# Fitting a helical minibinder to an FmdB zinc ribbon protein

We start with a 72-residue minibinder that lays two helices across a surface made mostly of loops. Its target is the regulatory protein FmdB zinc ribbon domain-containing protein from an Acidobacteriota bacterium.

Starting design: HPEMERLKARIQSLLEMKRRVDETINALELLNDELGGSPEVQAMIDQYEAISSRIFSLRESVVDRLKEVANQ

Target: MKNNFAFTHWGCFDCRKSFAKDASDEPRKCPECANLMIDMGAYFEPPRRLNKKRWAVMKVLADYDYRFNTKDSKVYIQNRILQAKNPRVADVIERIELERQRKQDS

Predicted complex (target, then binder):
């Protein structure tokens, strides 16, 4: 059952900003551009706005439904998917696809 | 719940502190770009990035406490 008291970071990938809000099953719109935001989880450390490369990596994670909802998921993403401070998007995608294949084969 | 409201206020305060540090980092990156890459400016950037991450870690601890109180 989801803990609705946790402040989570809702990311706007169009503005490269995040907003700390309560978790919600309802969609939230960015207050600046009105585009839908993504609840990235309480342990998501949003990149600085000017760090476009990091935001692109986070967008890939979001598109593949990776979320930072627990400390364990943060550690898993860092160690299995990101593996470096500034990974290339292509490498992140490759690791995600390998991880998805591993889960399908288990 | 007065403890929960206090913890939520602490979370917002930590996020504000991090935002201000991150703005400083952005300004230092622009300066470093104008200077064509300065090792001294880069060292300052690295130090502020560490501070920013430590502030976020403190915020994570407050989130953990908030979740604990919410489950009591």
């Amino acid at each position: 059952m989801k803990n609705n008291f946790a402040f989570t970071h809702w990311g706007c990938f169009d503005c490269r900003k995040s907003f700390a809000k309560d978790a919600s099953d309802e969609p939230r719109k960015c207050p600046e551009c009105a585009n839908l935001m993504i609840d990235m989880g309480a342990y998501f450390e949003p990149p600085r706005r000017l760090n476009k490369k990091r935001w692109a990596v986070m967008k890939v994670l979001a598109d593949y439904d990776y979320r930072f909802n627990t400390k364990d998921s943060k550690v898993y993403i860092q160690n299995r998917i990101l593996q470096a401070k500034n990974p290339r998007v292509a490498d992140v995608i490759e690791r995600i696809e390998l991880e998805r294949q591993r889960k399908q084969d288990s | 719940h007065p403890e929960m409201e206090r913890l939520k206020a602490r979370i917002q305060s930590l996020l504000e502190m991090k935002r201000r540090v991150d703005e400083t980092i952005n300004a230092l990156e622009l300066l470093n770009d104008e200077l064509g890459g300065s090792p001294e400016v880069q060292a300052m950037i690295d130090q502020y990035e560490a501070i920013s991450s430590r502030i976020f870690s403190l915020r994570e601890s407050v989130v953990d406490r908030l979740k604990e109180v919410a489950n009591q």

The binder's first helix rests K8, I11 and Q12 against target F7, sets L15 on target H9, pairs K18 with target E45, and gathers D22, I25, N26 and E29 around target R48. On its second helix, F56 nestles against target H9 and the stretch from Y43 to P46, while E49, E60 and D64 form salt bridges with basic target residues.

Every structure here, and every judgment of stronger, weaker or unchanged binding, is computed rather than measured. Each round modifies the incumbent, the best design so far.

## Round 1

What's the binding verdict on K8A, D22S and E49D together?

Prediction: Unfavorable, with weaker binding.

Each substitution shortens a contacting side chain: binder K8 lies against target F7, D22 against target R48, and E49 bridges to target R48 and K85. Lost reach is a plausible cause, but the variant has no reliable pose to inspect. We keep the starting design.

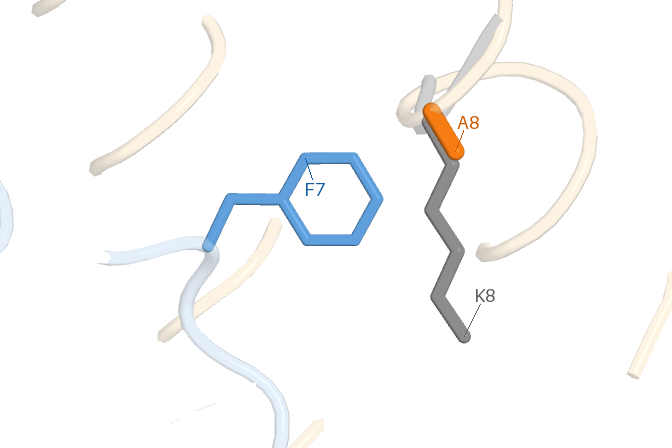
K8A near target F7, overlaid on the incumbent's pose, with the old side chain gray, the new one orange and the target residue blue. Throughout, dashed lines are the polar contacts of just the one model drawn; the discussion ignores those that don't recur across predictions.

## Round 2

Which label fits D22E, E49W and D64W: beneficial, detrimental or neutral?

Prediction: Detrimental.

Tryptophan cannot make binder E49's salt bridges to target R48 and K85, or D64's to target K71. Trading charge for bulk probably hurts, though the variant's placement is uncertain and D22E may contribute. The incumbent stays.

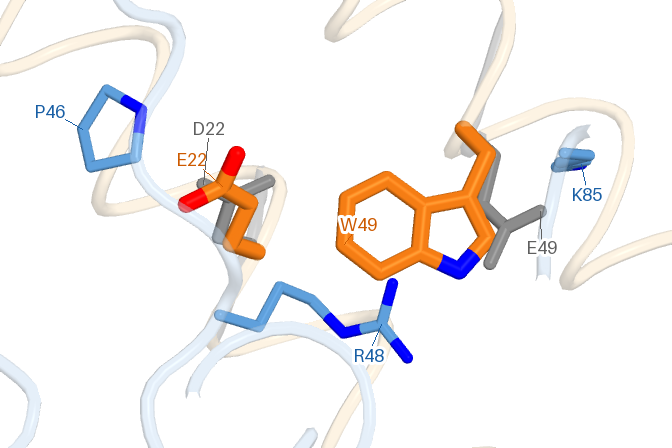
E49W and D22E on the incumbent's pose, with target P46, R48 and K85.

## Round 3

Is the combination of K8H, L15V and E29V neutral for binding?

Prediction: No, it's detrimental.

The original residues meet target F7, H9 and R48, respectively. Valine is shorter than leucine, cannot replace glutamate's salt bridge, and suits helices less well than either. Without a dependable pose, these remain possible explanations. We discard all three.

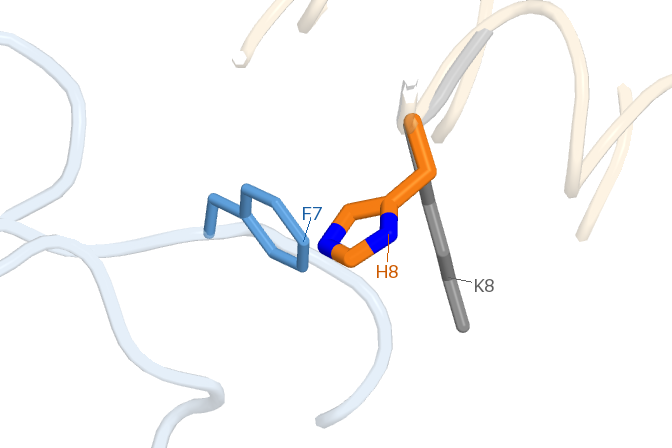
K8H on the incumbent's pose, beside target F7.

## Round 4

What's the verdict on Q12R?

Prediction: Indifferent, with no real change in binding.

Binder Q12 rests on target F7, whereas arginine only grazes the ring. A snug contact here seems dispensable, and the incumbent keeps glutamine.

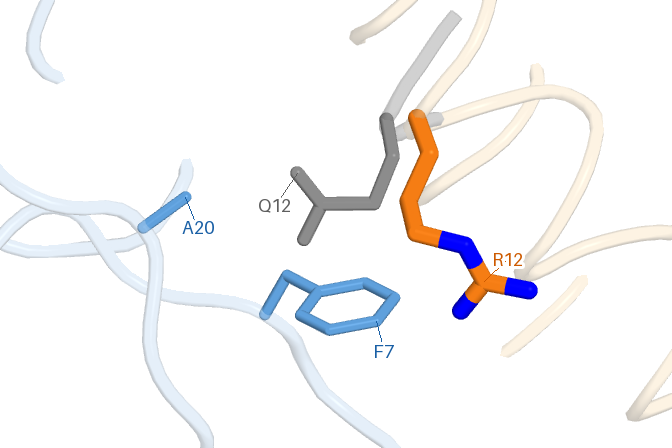
Q12R with target F7 and A20.

## Round 5

Would you call R19E beneficial, detrimental or neutral?

Prediction: Neutral.

Neither side chain at this first-helix position holds a steady target contact, which may explain why reversing the charge is tolerated. Binder R59 loses its hydrogen bond to the target F7 backbone at no evident cost. We retain R19.

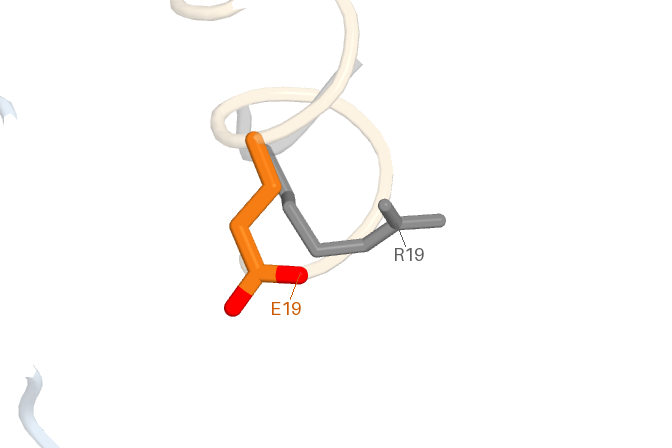
R19E, with no target residue close enough to be drawn.

## Round 6

Is E29D a neutral change as far as binding goes?

Prediction: Yes, neutral.

The shorter acid still forms a salt bridge with target R48. Elsewhere, binder K67 replaces M4 against target F5, and binder E49 lets go of target K85. With no net gain, the incumbent stands.

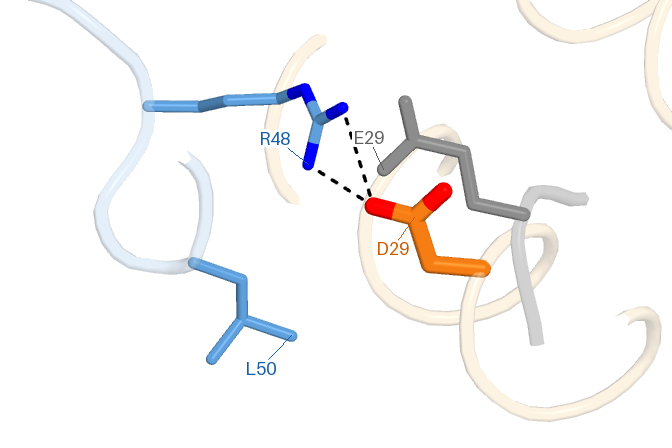
E29D with target R48 and L50.

## Round 7

What's the binding verdict on V63L?

Prediction: Indifferent, with binding about the same.

On the second helix, valine only brushes target A42, while the longer leucine reaches target Y43. Binder K67 gains a hydrogen bond to that tyrosine, and binder M4 leaves target F5. New contacts need not mean a better design, so V63 stays.

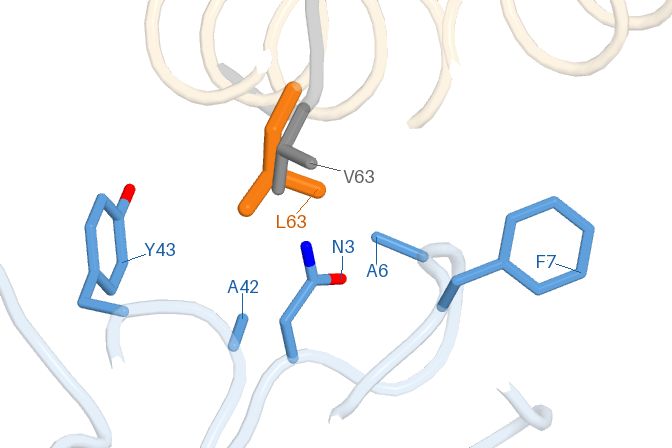
V63L with target A6, F7, A42 and Y43.

## Round 8

Are N26L, E49D and K67L together beneficial, detrimental or neutral?

Prediction: Strongly detrimental.

Leucine cannot supply binder N26's hydrogen bond to target R48. E49D shortens another partner of that arginine, and K67L alters the residue touching target A6. No trustworthy pose emerges, so a loosened hold on R48 is only an inference. None is kept.

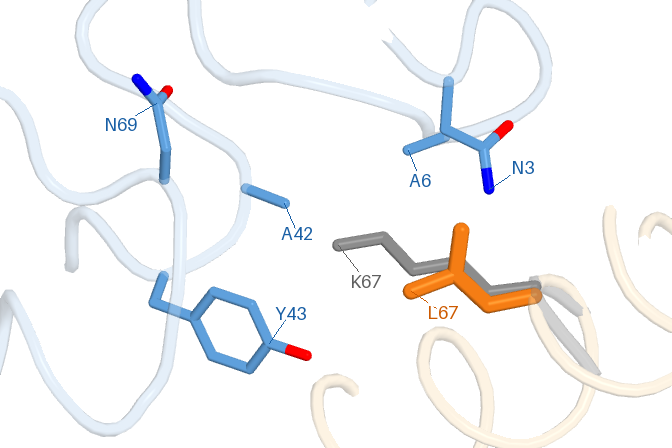
K67L on the incumbent's pose, near target A6, A42 and Y43.

## Round 9

Is I25V neutral for binding?

Prediction: Yes, neutral.

Both side chains lie against target R48, suggesting that isoleucine's extra carbon adds little. The incumbent keeps I25.

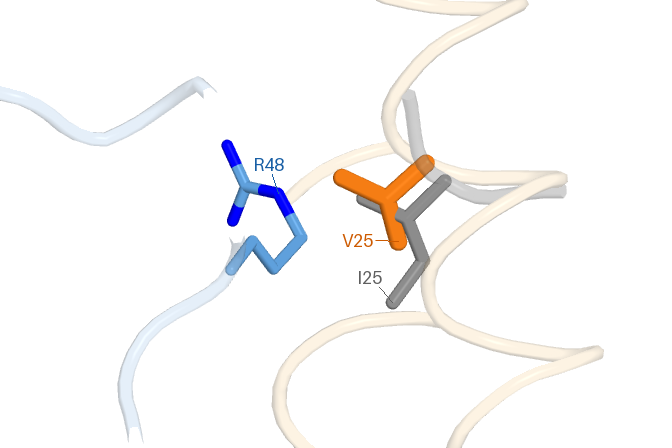
I25V beside target R48.

## Round 10

What's the verdict on L15E, S52K and D64K?

Prediction: Unfavorable, with much weaker binding.

Binder D64 hydrogen-bonds to target Y43 and pairs with target K71, which a lysine could repel. L15E puts charge into a nonpolar contact with target H9, and S52K enlarges a residue that skims target E45. The variant cannot be placed reliably, and we cannot apportion the blame. The incumbent holds.

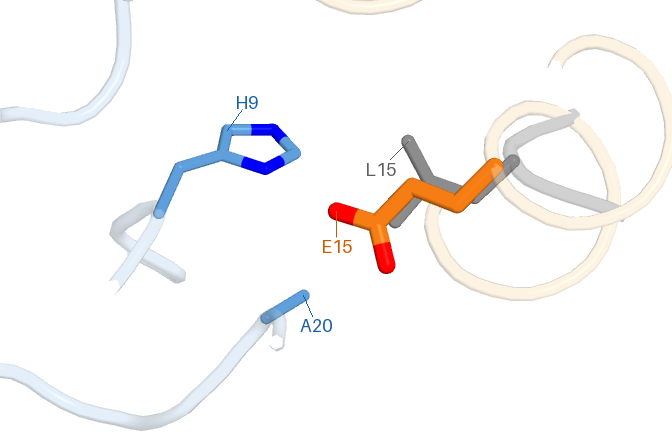
L15E on the incumbent's pose, with target H9 and A20.

## Round 11

Which label suits L15F, T24I and E29D: beneficial, detrimental or neutral?

Prediction: Detrimental.

E29D alone is neutral, and binder T24 has no steady target contact. We might suspect that phenylalanine crowds target H9 where leucine fits, but the pose is uncertain and T24I could affect the binder's own fold. We reject the set.

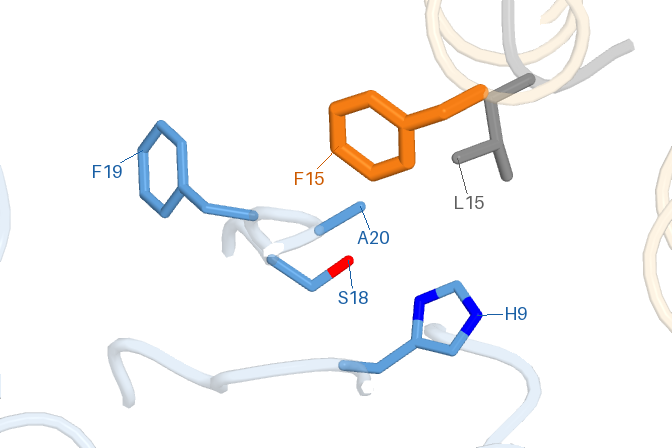
L15F with target H9, S18, F19 and A20.

## Round 12

Is L66K a neutral substitution?

Prediction: No, it's detrimental.

Binder L66 hardly touches target F5, so its contacts do not explain the result, and the variant has no convincing pose. Perhaps this end of the second helix needs a hydrophobic residue, for its own packing or for the nearby target ring. Leucine stays.

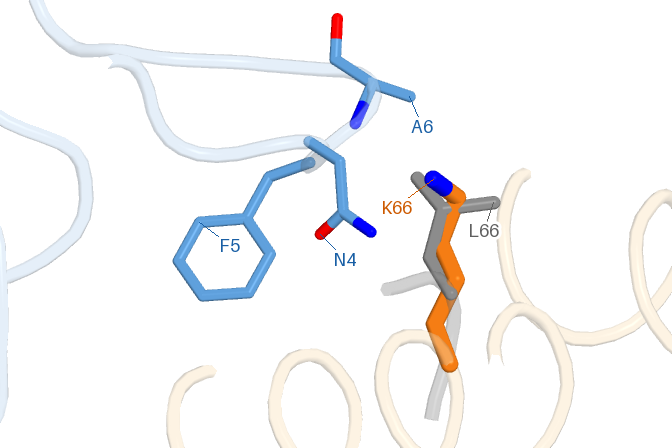
L66K with target N4, F5 and A6.

## Round 13

What's the binding verdict on I25L, E60K and A70E?

Prediction: Unfavorable, with far weaker binding.

Binder E60 lies on target Y43 and pairs with target K74, so lysine may turn attraction into repulsion. I25L also reshapes a contact with target R48, and A70E brings charge beside target F5. The pose is unresolved and no single cause is isolated. The starting design remains the incumbent.

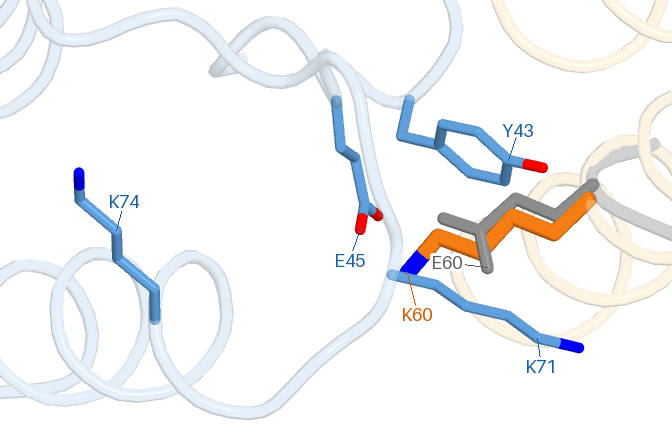
E60K with target Y43, E45, K71 and K74.

## Round 14

Are Q12R, E29D and V63L together beneficial, detrimental or neutral?

Prediction: Beneficial.

Binder R12 now rests on target F7, as glutamine does, and D29 preserves the salt bridge to target R48. L63 exchanges valine's faint touch on target A42 for packing against target A6 and Y43. Binder E49 loses its bridge to target K85.

Each substitution is neutral alone, so small gains may be adding up, or the three may seat the helices better together. All three enter the new incumbent.

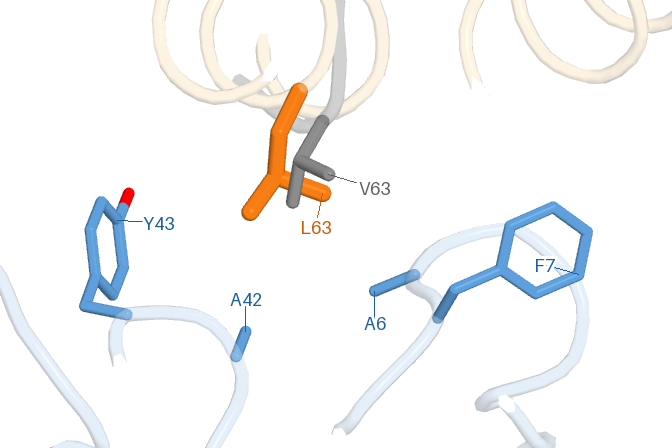
V63L with target A6, F7, A42 and Y43.

## Round 15

Is the combination of E49R, F56I and L63I neutral?

Prediction: No, it's strongly detrimental.

E49R replaces target R48's acidic partner with a like charge. F56I removes the ring lying across target H9 and Y43 through P46, and L63I changes the shape meeting target A6 and Y43. Any could contribute, and no credible pose is found. The Round 14 design stands.

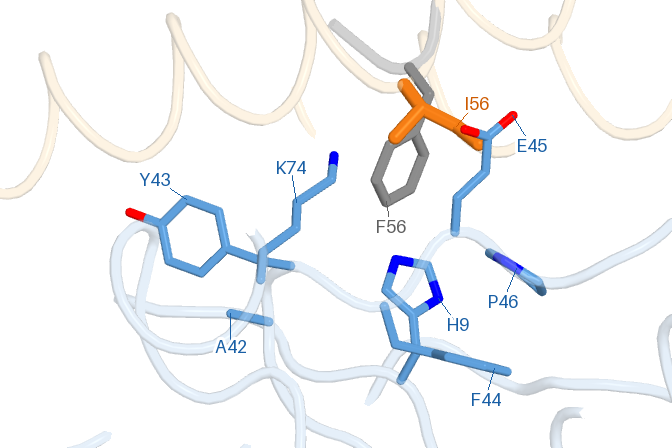
F56I on the incumbent's pose, with target H9, Y43, F44, E45 and P46.

## Round 16

What's the verdict on L66W?

Prediction: Indifferent, with no real change in binding.

In this incumbent, L66 sits against target F5. Tryptophan spreads over target N4, F5 and A6, but binder M4 and A70 lose touch with F5. The gains and losses may cancel, and we keep leucine.

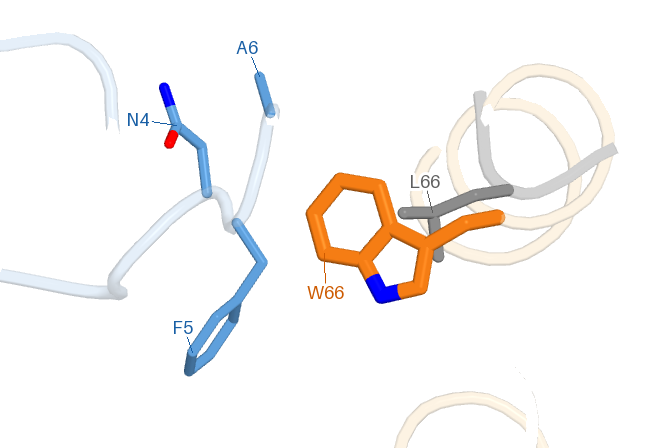
L66W with target N4, F5 and A6.

## Round 17

How would you label K18M, N26A and A70R: beneficial, detrimental or neutral?

Prediction: Detrimental, by a wide margin.

Methionine cannot form binder K18's salt bridge to target E45, nor alanine N26's hydrogen bond to target R48. A70R adds bulk and charge beside target F5. Lost polar pairing may be responsible, though the variant's position is too uncertain to tell. The incumbent is unchanged.

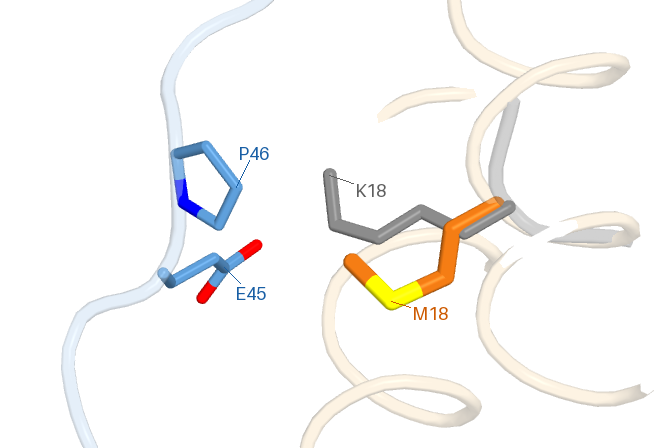
K18M on the incumbent's pose, with target E45 and P46.

## Round 18

Is N26D a neutral change as far as binding goes?

Prediction: No, it's strongly beneficial.

Binder N26 hydrogen-bonds to target R48 and touches target L50. Aspartate lies against both, forms a salt bridge with R48, and hydrogen-bonds to the target backbone at R49 and L50. It is nearly the same size as asparagine, but is charged and accepts hydrogen bonds at both side-chain oxygens, which likely suits this basic loop. Although binder A70 loses contact with target F5, we adopt N26D.

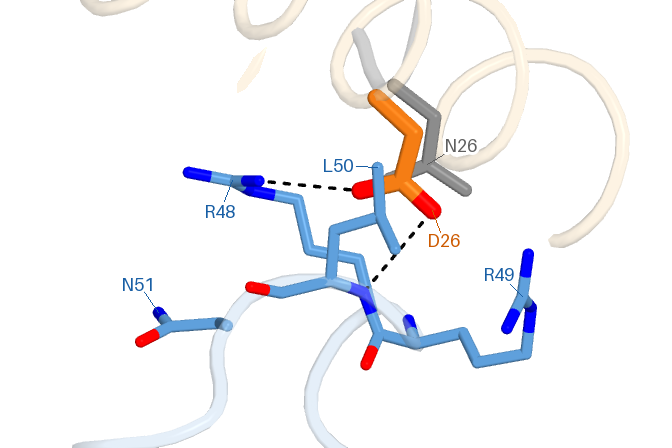
N26D with target R48, R49, L50 and N51.

## What does this target want?

The best design overall carries Q12R, N26D, E29D and V63L, and is predicted to bind far better than the start.

Final design: HPEMERLKARIRSLLEMKRRVDETIDALDLLNDELGGSPEVQAMIDQYEAISSRIFSLRESVLDRLKEVANQ

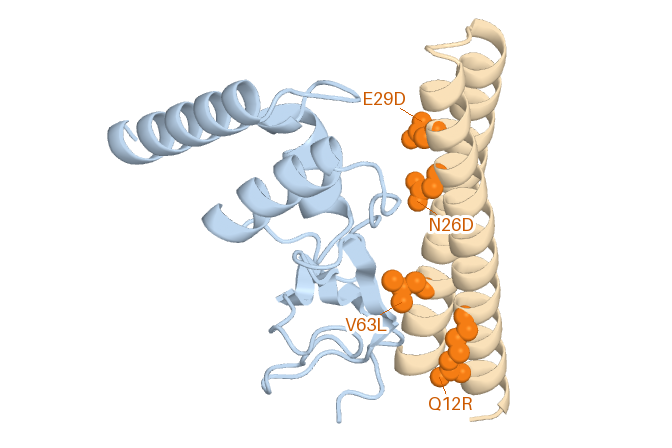
The whole final complex, with the target pale blue, the binder pale orange and the side chains that differ from the start as orange spheres.

The predictions favor acidic binder residues around target R48. The clearest case is aspartate at 26, which also engages the loop's backbone. It is joined by D22, E49 and an acid at 29, while either isoleucine or valine supplies packing at 25. The favored design matches charges elsewhere too, with binder K18 facing target E45, E60 facing target K74, and D64 facing target K71.

For packing, the predictions favor keeping binder F56 against the target's Y43 to P46 loop, L15 on target H9, and K8, I11 and R12 over target F7, with binder R59 hydrogen-bonding to the target backbone nearby. Leucine at 63 reaches target Y43, but shows a benefit only alongside R12 and D29. Binder position 66 appears to want a hydrophobic side chain, accepting leucine or tryptophan but faring worse with lysine.

The predictions also argue against removing or reversing paired charges, shortening binder E49, or replacing L15 or F56, though these warnings come from combined substitutions. They favor a binder that preserves its nonpolar contacts and offers the target's R48 loop a short, well-placed acid.